# Mutating a minibinder against Protein MEMO1

Target, Protein MEMO1 from Protostomia: MQLPYVAKVMERRRGAFTIVPIVVGSLSPAREAVYGRILAPYLLNPENLFVISSDFCHWGRRFQYTHYDQHKGAIWQSIQALDEEGMHAIERLSPADFTAYLDQYGNTICGRHPIGILLQMVESLRKGSSPSTQFNFKFIKYTQSEHCQSMNDSSVSYAAGSLLMR

Starting binder: QLLVMILPDGLFLAYAAKTDGKYVPVLMSSAYDNSEESKKKALEEFKKYMKEQGFSDKEIEKSMKISKEITDKLENN

Structure prediction before any mutation:
């Protein structure tokens, strides 16, 4: 992270915006749905931008997660396929698909609950106040901190994506 | 219209600074566990980070007031 650059940019933008932190704990899918319904109206305010802070797979013995499907190739390729399956569930905007994916694989996505809330916010809008609105989520960047080749390696996956409304 | 971003940990401020200040960024993140102590610790770390980035005590207090209002609504339902 380039702290001196970030501080310089923020210095030029000081007073331009207010950041609102929302920290959540471990939530059931039912609680994620409650949070999603409550937050959905805030999403419709054009001045709000929701930012979910999450890495994707934390892989390796130090993270106690070493999922490996050898049919995918090298370990890092298995990690990428694992993450992409989760990313596709998110792009489908399906809370149920993402929950099922996490139940099946137990991927170490640190922001899984904020992401679940996001999916529930969209679900609430589609079924309630904005049934004709078209929502589109796309991931535009995926990377791994290292390409794991053996069980002695470790990595963290990073992805970036955005939700647009039409 | 852009509604939501998912970003790796630590990149939200660089992006927020590029948005011309038209947005109120609502940063959702996980606590380490579900305890009130862990959530409280995460919010204290957020306040320290914002102070390091040059936000005034008044700006941080405004952020925390709005955060509490929304969080109370979430937790009381």
């Amino acid at each position: 992270m380039q702290l001196p650059y970030v501080a310089k940019v923020m210095e030029r933008r000081r007073g331009a915006f207010t950041i609102v932190p929302i920290v959540v704990g471990s939530l059931s899918p039912a609680r994620e749905a409650v949070y999603g319904r409550i937050l959905a109206p805030y999403l419709l305010n054009p001045e709000n931008l929701f930012v979910i802070s999450s890495d994707f797979c934390h892989w390796g013995r130090r993270f106690q997660y070493t999922h490996y499907d050898q049919h995918k190739g090298a370990i890092w390729q298995s990690i990428q396929a694992l993450d992409e399956e989760g990313m596709h569930a998110i792009e489908r905007l399906s809370p149920a698909d993402f929950t099922a994916y996490l139940d099946q694989y137990g991927n170490t996505i640190c922001g899984r609950h904020p992401i679940g809330i996001l999916l529930q916010m969209v679900e609430s809008l589609r079924k309630g106040s904005s049934p004709s609105t078209q929502f589109n989520f796309k991931f535009i960047k995926y990377t791994q901190s290292e390409h794991c080749q053996s069980m002695n390696d470790s990595s963290v996956s990073y992805a970036a994506g955005s939700l647009l409304m039409r | 219209q852009l509604l939501v971003m998912i970003l790796p940990d630590g990149l939200f401020l660089a992006y927020a600074a590029k948005t011309d200040g038209k947005y109120v960024p609502v940063l959702m993140s996980s606590a380490y566990d579900n305890s009130e102590e862990s959530k409280k610790k995460a919010l204290e770390e957020f306040k320290k980070y914002m102070k390091e980035q040059g936000f005034s005590d008044k700006e941080i207090e405004k952020s925390m007031k709005i955060s509490k209002e929304i969080t109370d609504k979430l937790e009381n339902n």

All structures and outcomes here are computed predictions, unconfirmed by experiment.

## Mutant 1

Problem: The starting binder, our first reference, changes glutamine 1 to tryptophan, alanine 17 to serine, methionine 28 to isoleucine and serine 30 to leucine. The originals touch target Met165, Val9, Phe50 and Cys110, respectively. Where does the mutant land?

Solution: Below the reference in predicted binding. The binder shifts, Ile28 pairs with a different target strand, and Leu30 loses the hydrogen bond to target Cys110. Disturbed strand pairing may be responsible.

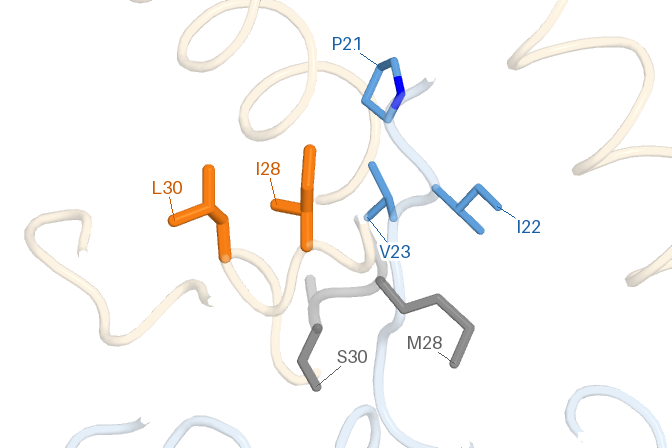
Methionine 28 to isoleucine and serine 30 to leucine, overlaid (old gray, new orange) near target Pro21, Ile22 and Val23 (blue). Dashes in these pictures mark polar contacts in a single prediction; the description keeps to bonds found in a majority of the models.

## Mutant 2

Problem: Binder Ile70, Leu74 and Asn77 cover target Tyr35, Ile38 and Tyr42; binder Gly54 has no lasting partner. What is expected from glycine 54 to tyrosine, isoleucine 70 to alanine, leucine 74 to valine and asparagine 77 to tryptophan?

Solution: Probably greatly diminished binding. No reliable placement emerges, though smaller side chains plausibly leave this hydrophobic patch uncovered.

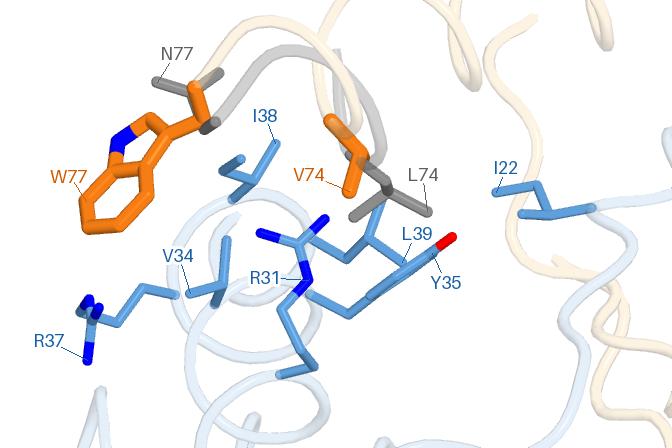
Leucine 74 to valine and asparagine 77 to tryptophan, near target Arg31, Tyr35 and Ile38.

## Mutant 3

Problem: Binder Lys18 and Asp20 only graze target Arg13. Do lysine 18 to glutamate and aspartate 20 to glutamate hurt or help?

Solution: They help predicted binding, and this becomes the reference. Binder Glu20 forms a salt bridge with target Arg13, while Glu18 makes little contact. Longer reach and more negative charge probably suit the arginine.

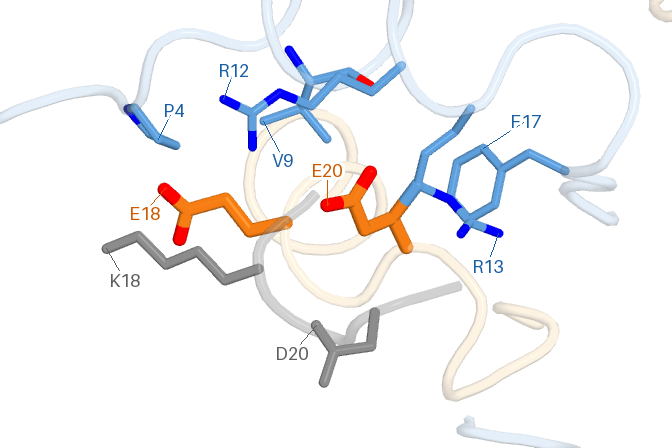
Lysine 18 to glutamate and aspartate 20 to glutamate, overlaid near target Val9 and Arg13.

## Mutant 4

Problem: Binder Leu7, Asp9 and Ile66 contact target Val51, Ser53 and Val20, respectively; Tyr15 brushes target Leu49. Are leucine 7 to glutamine, aspartate 9 to methionine, tyrosine 15 to phenylalanine and isoleucine 66 to tyrosine likely to make the binder stickier?

Solution: No, likely less sticky. Despite added packing, Met9 loses the hydrogen bond to target Ser53, and polar Gln7 may be poorly suited to target Val51.

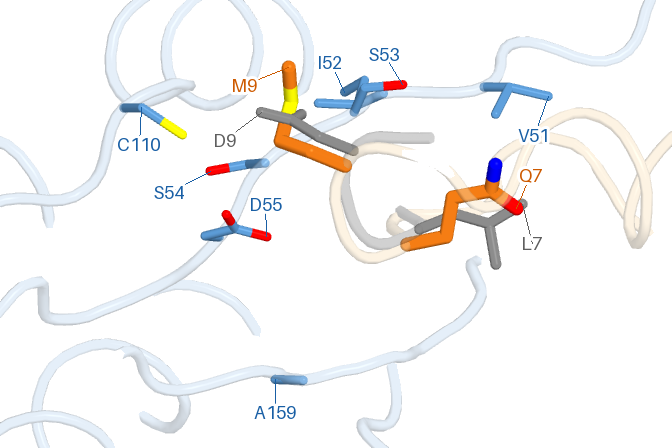
Leucine 7 to glutamine and aspartate 9 to methionine, near target Val51, Ser53 and Asp55.

## Mutant 5

Problem: The mutations are leucine 7 to phenylalanine, glutamate 20 to aspartate, serine 30 to valine and asparagine 34 to aspartate. The originals meet target Val51, Arg13, Cys110 and Ser26, respectively. Is this binder stronger or weaker than the reference?

Solution: A far weaker one, as modelled. Binder Phe7 keeps its partners, but Asp20 loses the salt bridge and Val30 trades a hydrogen bond for contact with target Pro114. Both polar losses may contribute.

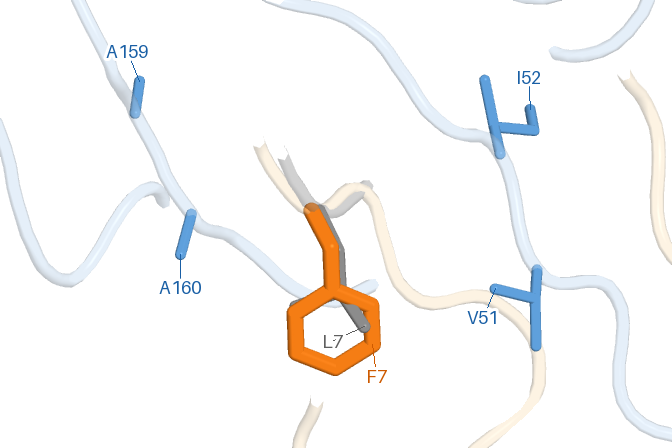
Leucine 7 to phenylalanine, near target Val51 and Ile52.

## Mutant 6

Problem: Binder Met28, Ile70 and Leu74 rest against target Phe50, Tyr42 and Ile38, respectively; Lys39 skims target Val23. What would you expect from methionine 28 to phenylalanine, lysine 39 to phenylalanine, isoleucine 70 to tyrosine and leucine 74 to serine?

Solution: Expect much weaker binding. The binder cannot be placed reliably, so crowding by the rings and lost hydrophobic contact remain guesses.

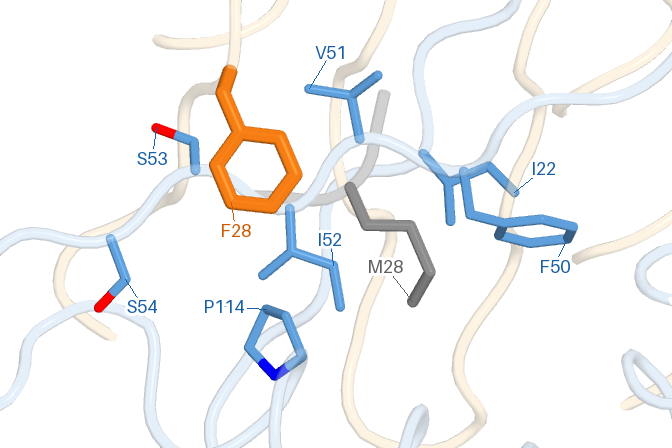
Methionine 28 to phenylalanine, laid onto the earlier pose near target Phe50, Ile52 and Pro114.

## Mutant 7

Problem: Binder Asp9 sits beside target Asp55, while binder Val24 and Val26 pair with the target strand around Leu49. Where do aspartate 9 to proline, valine 24 to arginine and valine 26 to isoleucine land the mutant?

Solution: Above the reference in predicted binding, so it takes over. Pro9 lies against target Asp55, plausibly relieving charge repulsion. Arg24 adds a hydrogen bond to target Asn48, and binder Ile26 preserves the pairing. Their contributions cannot be separated.

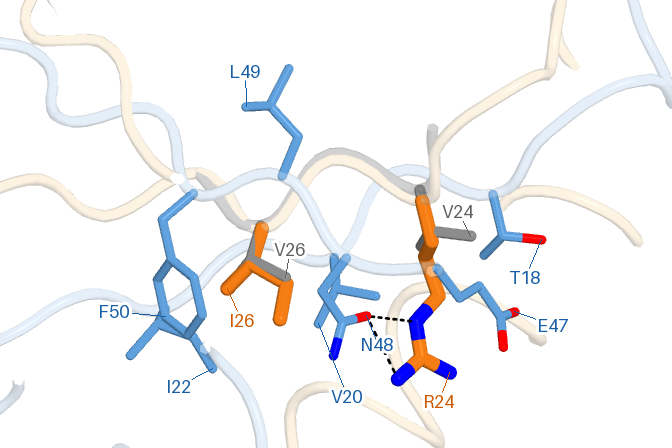
Valine 24 to arginine and valine 26 to isoleucine, near target Val20, Asn48 and Phe50.

## Mutant 8

Problem: Binder Leu3 nestles against target Leu43 and Phe135; Lys22 grazes target Glu47. What is the expected outcome of leucine 3 to arginine and lysine 22 to tyrosine?

Solution: Probably unchanged binding, and the reference stays. Arg3 hydrogen-bonds to target Leu43's backbone and Tyr22 meets target Leu49, perhaps offsetting the loss of binder Glu20's salt bridge.

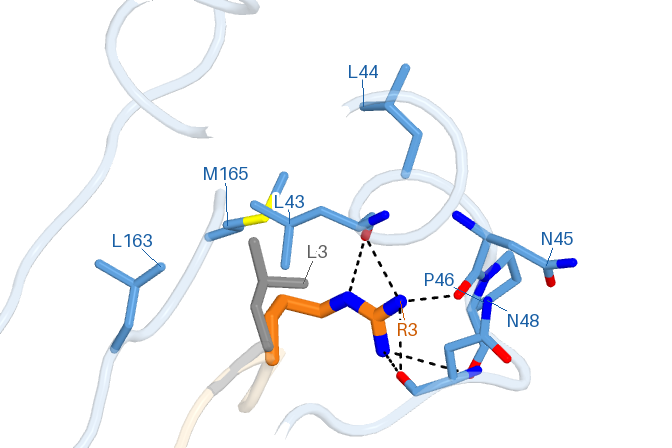
Leucine 3 to arginine, near target Leu43, Pro46 and Met165.

## Mutant 9

Problem: Binder Leu3 touches target Leu43, and Tyr23 leans on target Leu49. Do leucine 3 to arginine and tyrosine 23 to aspartate hurt or help?

Solution: Neither, by prediction, so the reference stands. Binder Asp23 replaces Glu20 in the salt bridge with target Arg13 but approaches negatively charged target Glu47. Gains and losses may cancel.

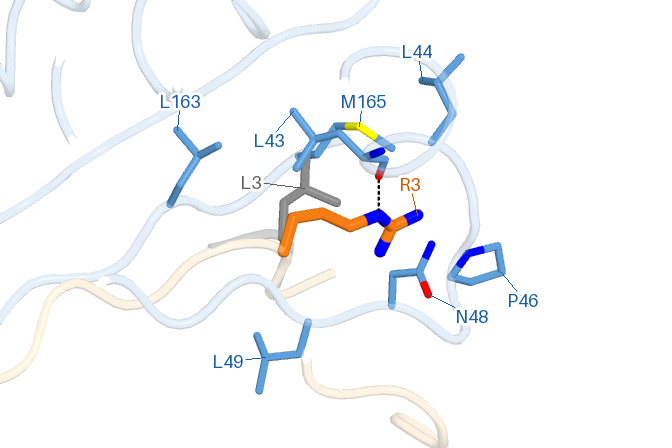
Leucine 3 to arginine, near target Leu43, Asn48 and Leu163.

## Mutant 10

Problem: Binder Ile26, Asn34 and Glu59 contact target Phe50, Ser26 and Gly15, respectively; Lys62 brushes target Thr18. Are isoleucine 26 to leucine, asparagine 34 to proline, glutamate 59 to aspartate and lysine 62 to methionine likely to make the binder stickier?

Solution: No, likely far less sticky. The binder docks differently, with its Leu26 and Asp59 disengaged. Leucine's lower strand preference and proline's missing hydrogen-bond donor might contribute.

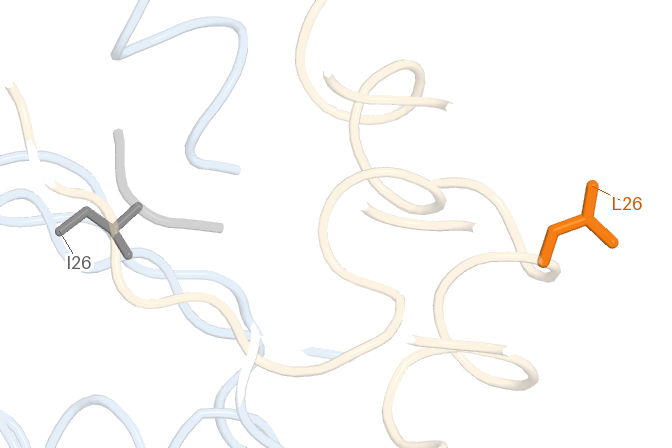
Isoleucine 26 to leucine, with the old binder laid onto the new pose.

## Mutant 11

Problem: The mutations are proline 8 to asparagine, arginine 24 to leucine, proline 25 to aspartate and glutamate 75 to glutamine. The originals touch target Tyr158, Asn48, Ile19 and, faintly, Arg31, respectively. Is this a stronger binder or a weaker one?

Solution: A weaker one, as computed. The binder shifts, its Asp25 lacks a stable partner, and Leu24 moves to target Val156. Aspartate probably fits badly on proline's former hydrophobic patch.

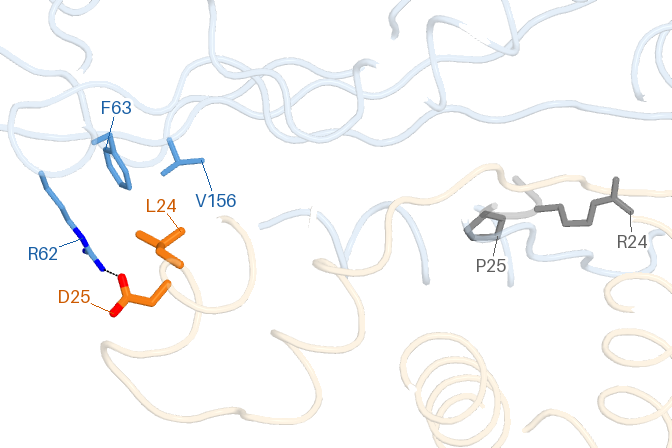
Arginine 24 to leucine and proline 25 to aspartate, overlaid near target Arg62, Phe63 and Val156.

## Mutant 12

Problem: Binder Leu2, Leu3, Met28 and Glu59 contact target Leu164, Leu43, Phe50 and Gly15, respectively. What would you expect from leucine 2 to alanine, leucine 3 to arginine, methionine 28 to isoleucine and glutamate 59 to glutamine?

Solution: Expect stronger binding, probably; this becomes the reference. Arg3 hydrogen-bonds to the target backbone at Leu43, Asn45 and Asn48, and strand-favoring Ile28 adds contact with target Ile52. Either may help, but both also appear in mutants that bring no gain.

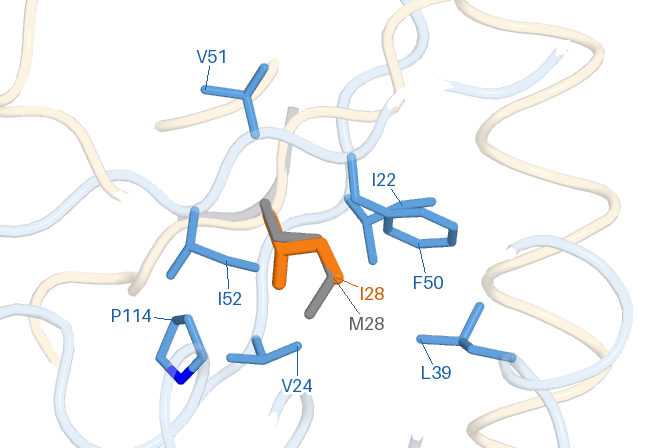
Methionine 28 to isoleucine, near target Phe50, Ile52 and Pro114.

## Mutant 13

Problem: Binder Ile6 and Ile28 both touch target Ile52; Ala17 meets target Val6 and Val9. Where do isoleucine 6 to phenylalanine, alanine 17 to tryptophan and isoleucine 28 to tyrosine land the mutant?

Solution: Far below the reference in predicted binding. Binder Phe6 and Trp17 gain neighbors, but Tyr28 switches its backbone pairing to target Ile22 and Val24. The rings may be too bulky for the original fit.

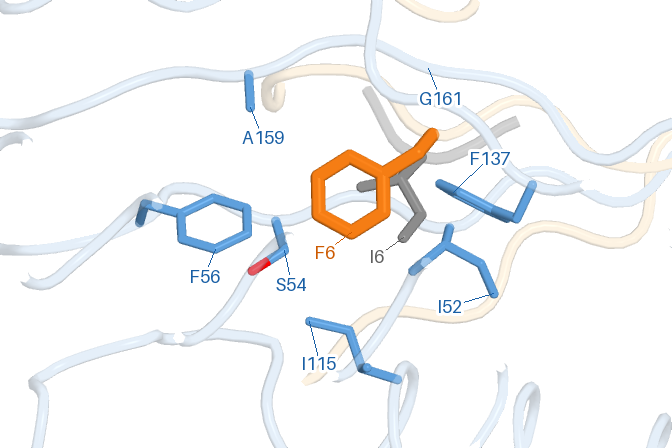
Isoleucine 6 to phenylalanine, near target Ile52, Phe56 and Phe137.

## Mutant 14

Problem: Binder Pro8 touches target Tyr158, while Leu74 and Asn77 share target Ile38. What is expected from proline 8 to tryptophan, leucine 74 to alanine and asparagine 77 to threonine?

Solution: Probably diminished binding. Binder Trp8 gains contacts, but Ala74 no longer reaches target Ile38 and Leu39, a hydrophobic loss that may outweigh them.

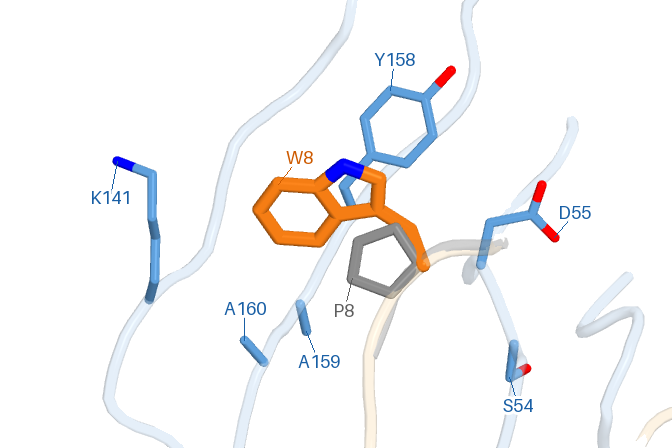
Proline 8 to tryptophan, near target Lys141, Tyr158 and Ala160.

## Mutant 15

Problem: Binder Arg24 contacts target Thr18, Val20 and Asn48; Lys39 lies against target Val23. Do arginine 24 to glutamate and lysine 39 to glutamate hurt or help?

Solution: They hurt predicted binding. Glu24 hydrogen-bonds to target Thr18 but loses the other two partners, and binder Glu39 makes only faint contact. Shorter side chains probably cover less surface.

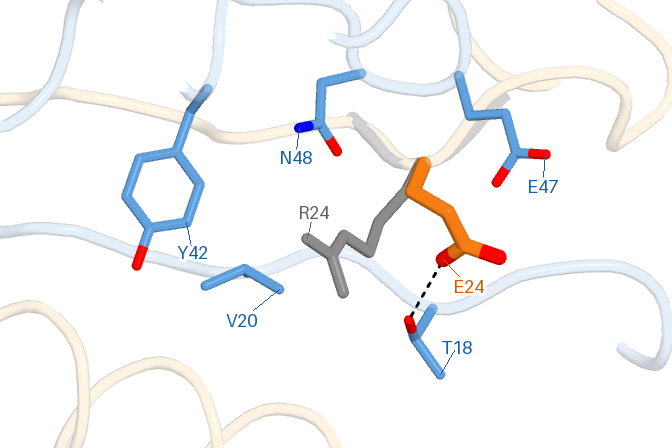
Arginine 24 to glutamate, near target Thr18, Val20 and Asn48.

## What the target wants

The best design is mutant 12: QARVMILPPGLFLAYAAETEGKYRPILISSAYDNSEESKKKALEEFKKYMKEQGFSDKQIEKSMKISKEITDKLENN

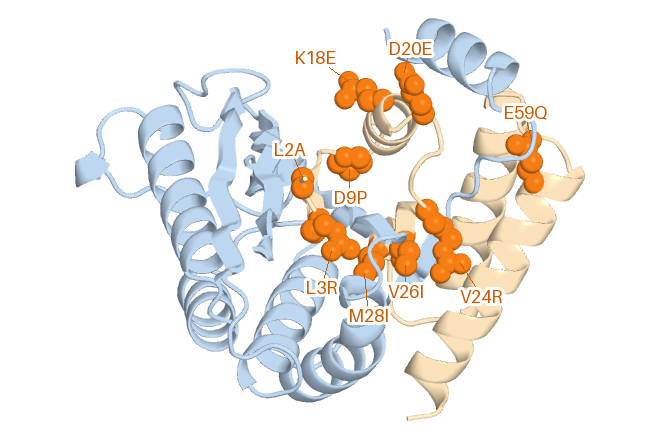
The final complex, with the target pale blue, the binder pale orange and side chains that differ from the start as orange spheres.

This design also inherits the mutations of mutants 3 and 7, and is predicted to bind far better than the start.

The predictions favor two binder strands, residues 3–7 and 24–30, paired with the target's backbone. Aliphatic side chains at binder positions 4, 6, 7, 26 and 28 suit the hydrophobic surface around target Phe50 and Ile52. On the binder's last helix, Ile70 and Leu74 cover the target helices around Ile38 and Tyr42.

Around that core, the predictions favor hydrogen-bonding binder residues Arg3, Arg24 and Ser30, glutamate 20 near target Arg13, and uncharged Pro9 beside target Asp55, although no mutation is tested alone. They disfavor combinations that put aromatic rings at binder position 28, shrink Leu74, replace Ser30 with a hydrophobic residue, give up Arg24 or disturb the strand pairing.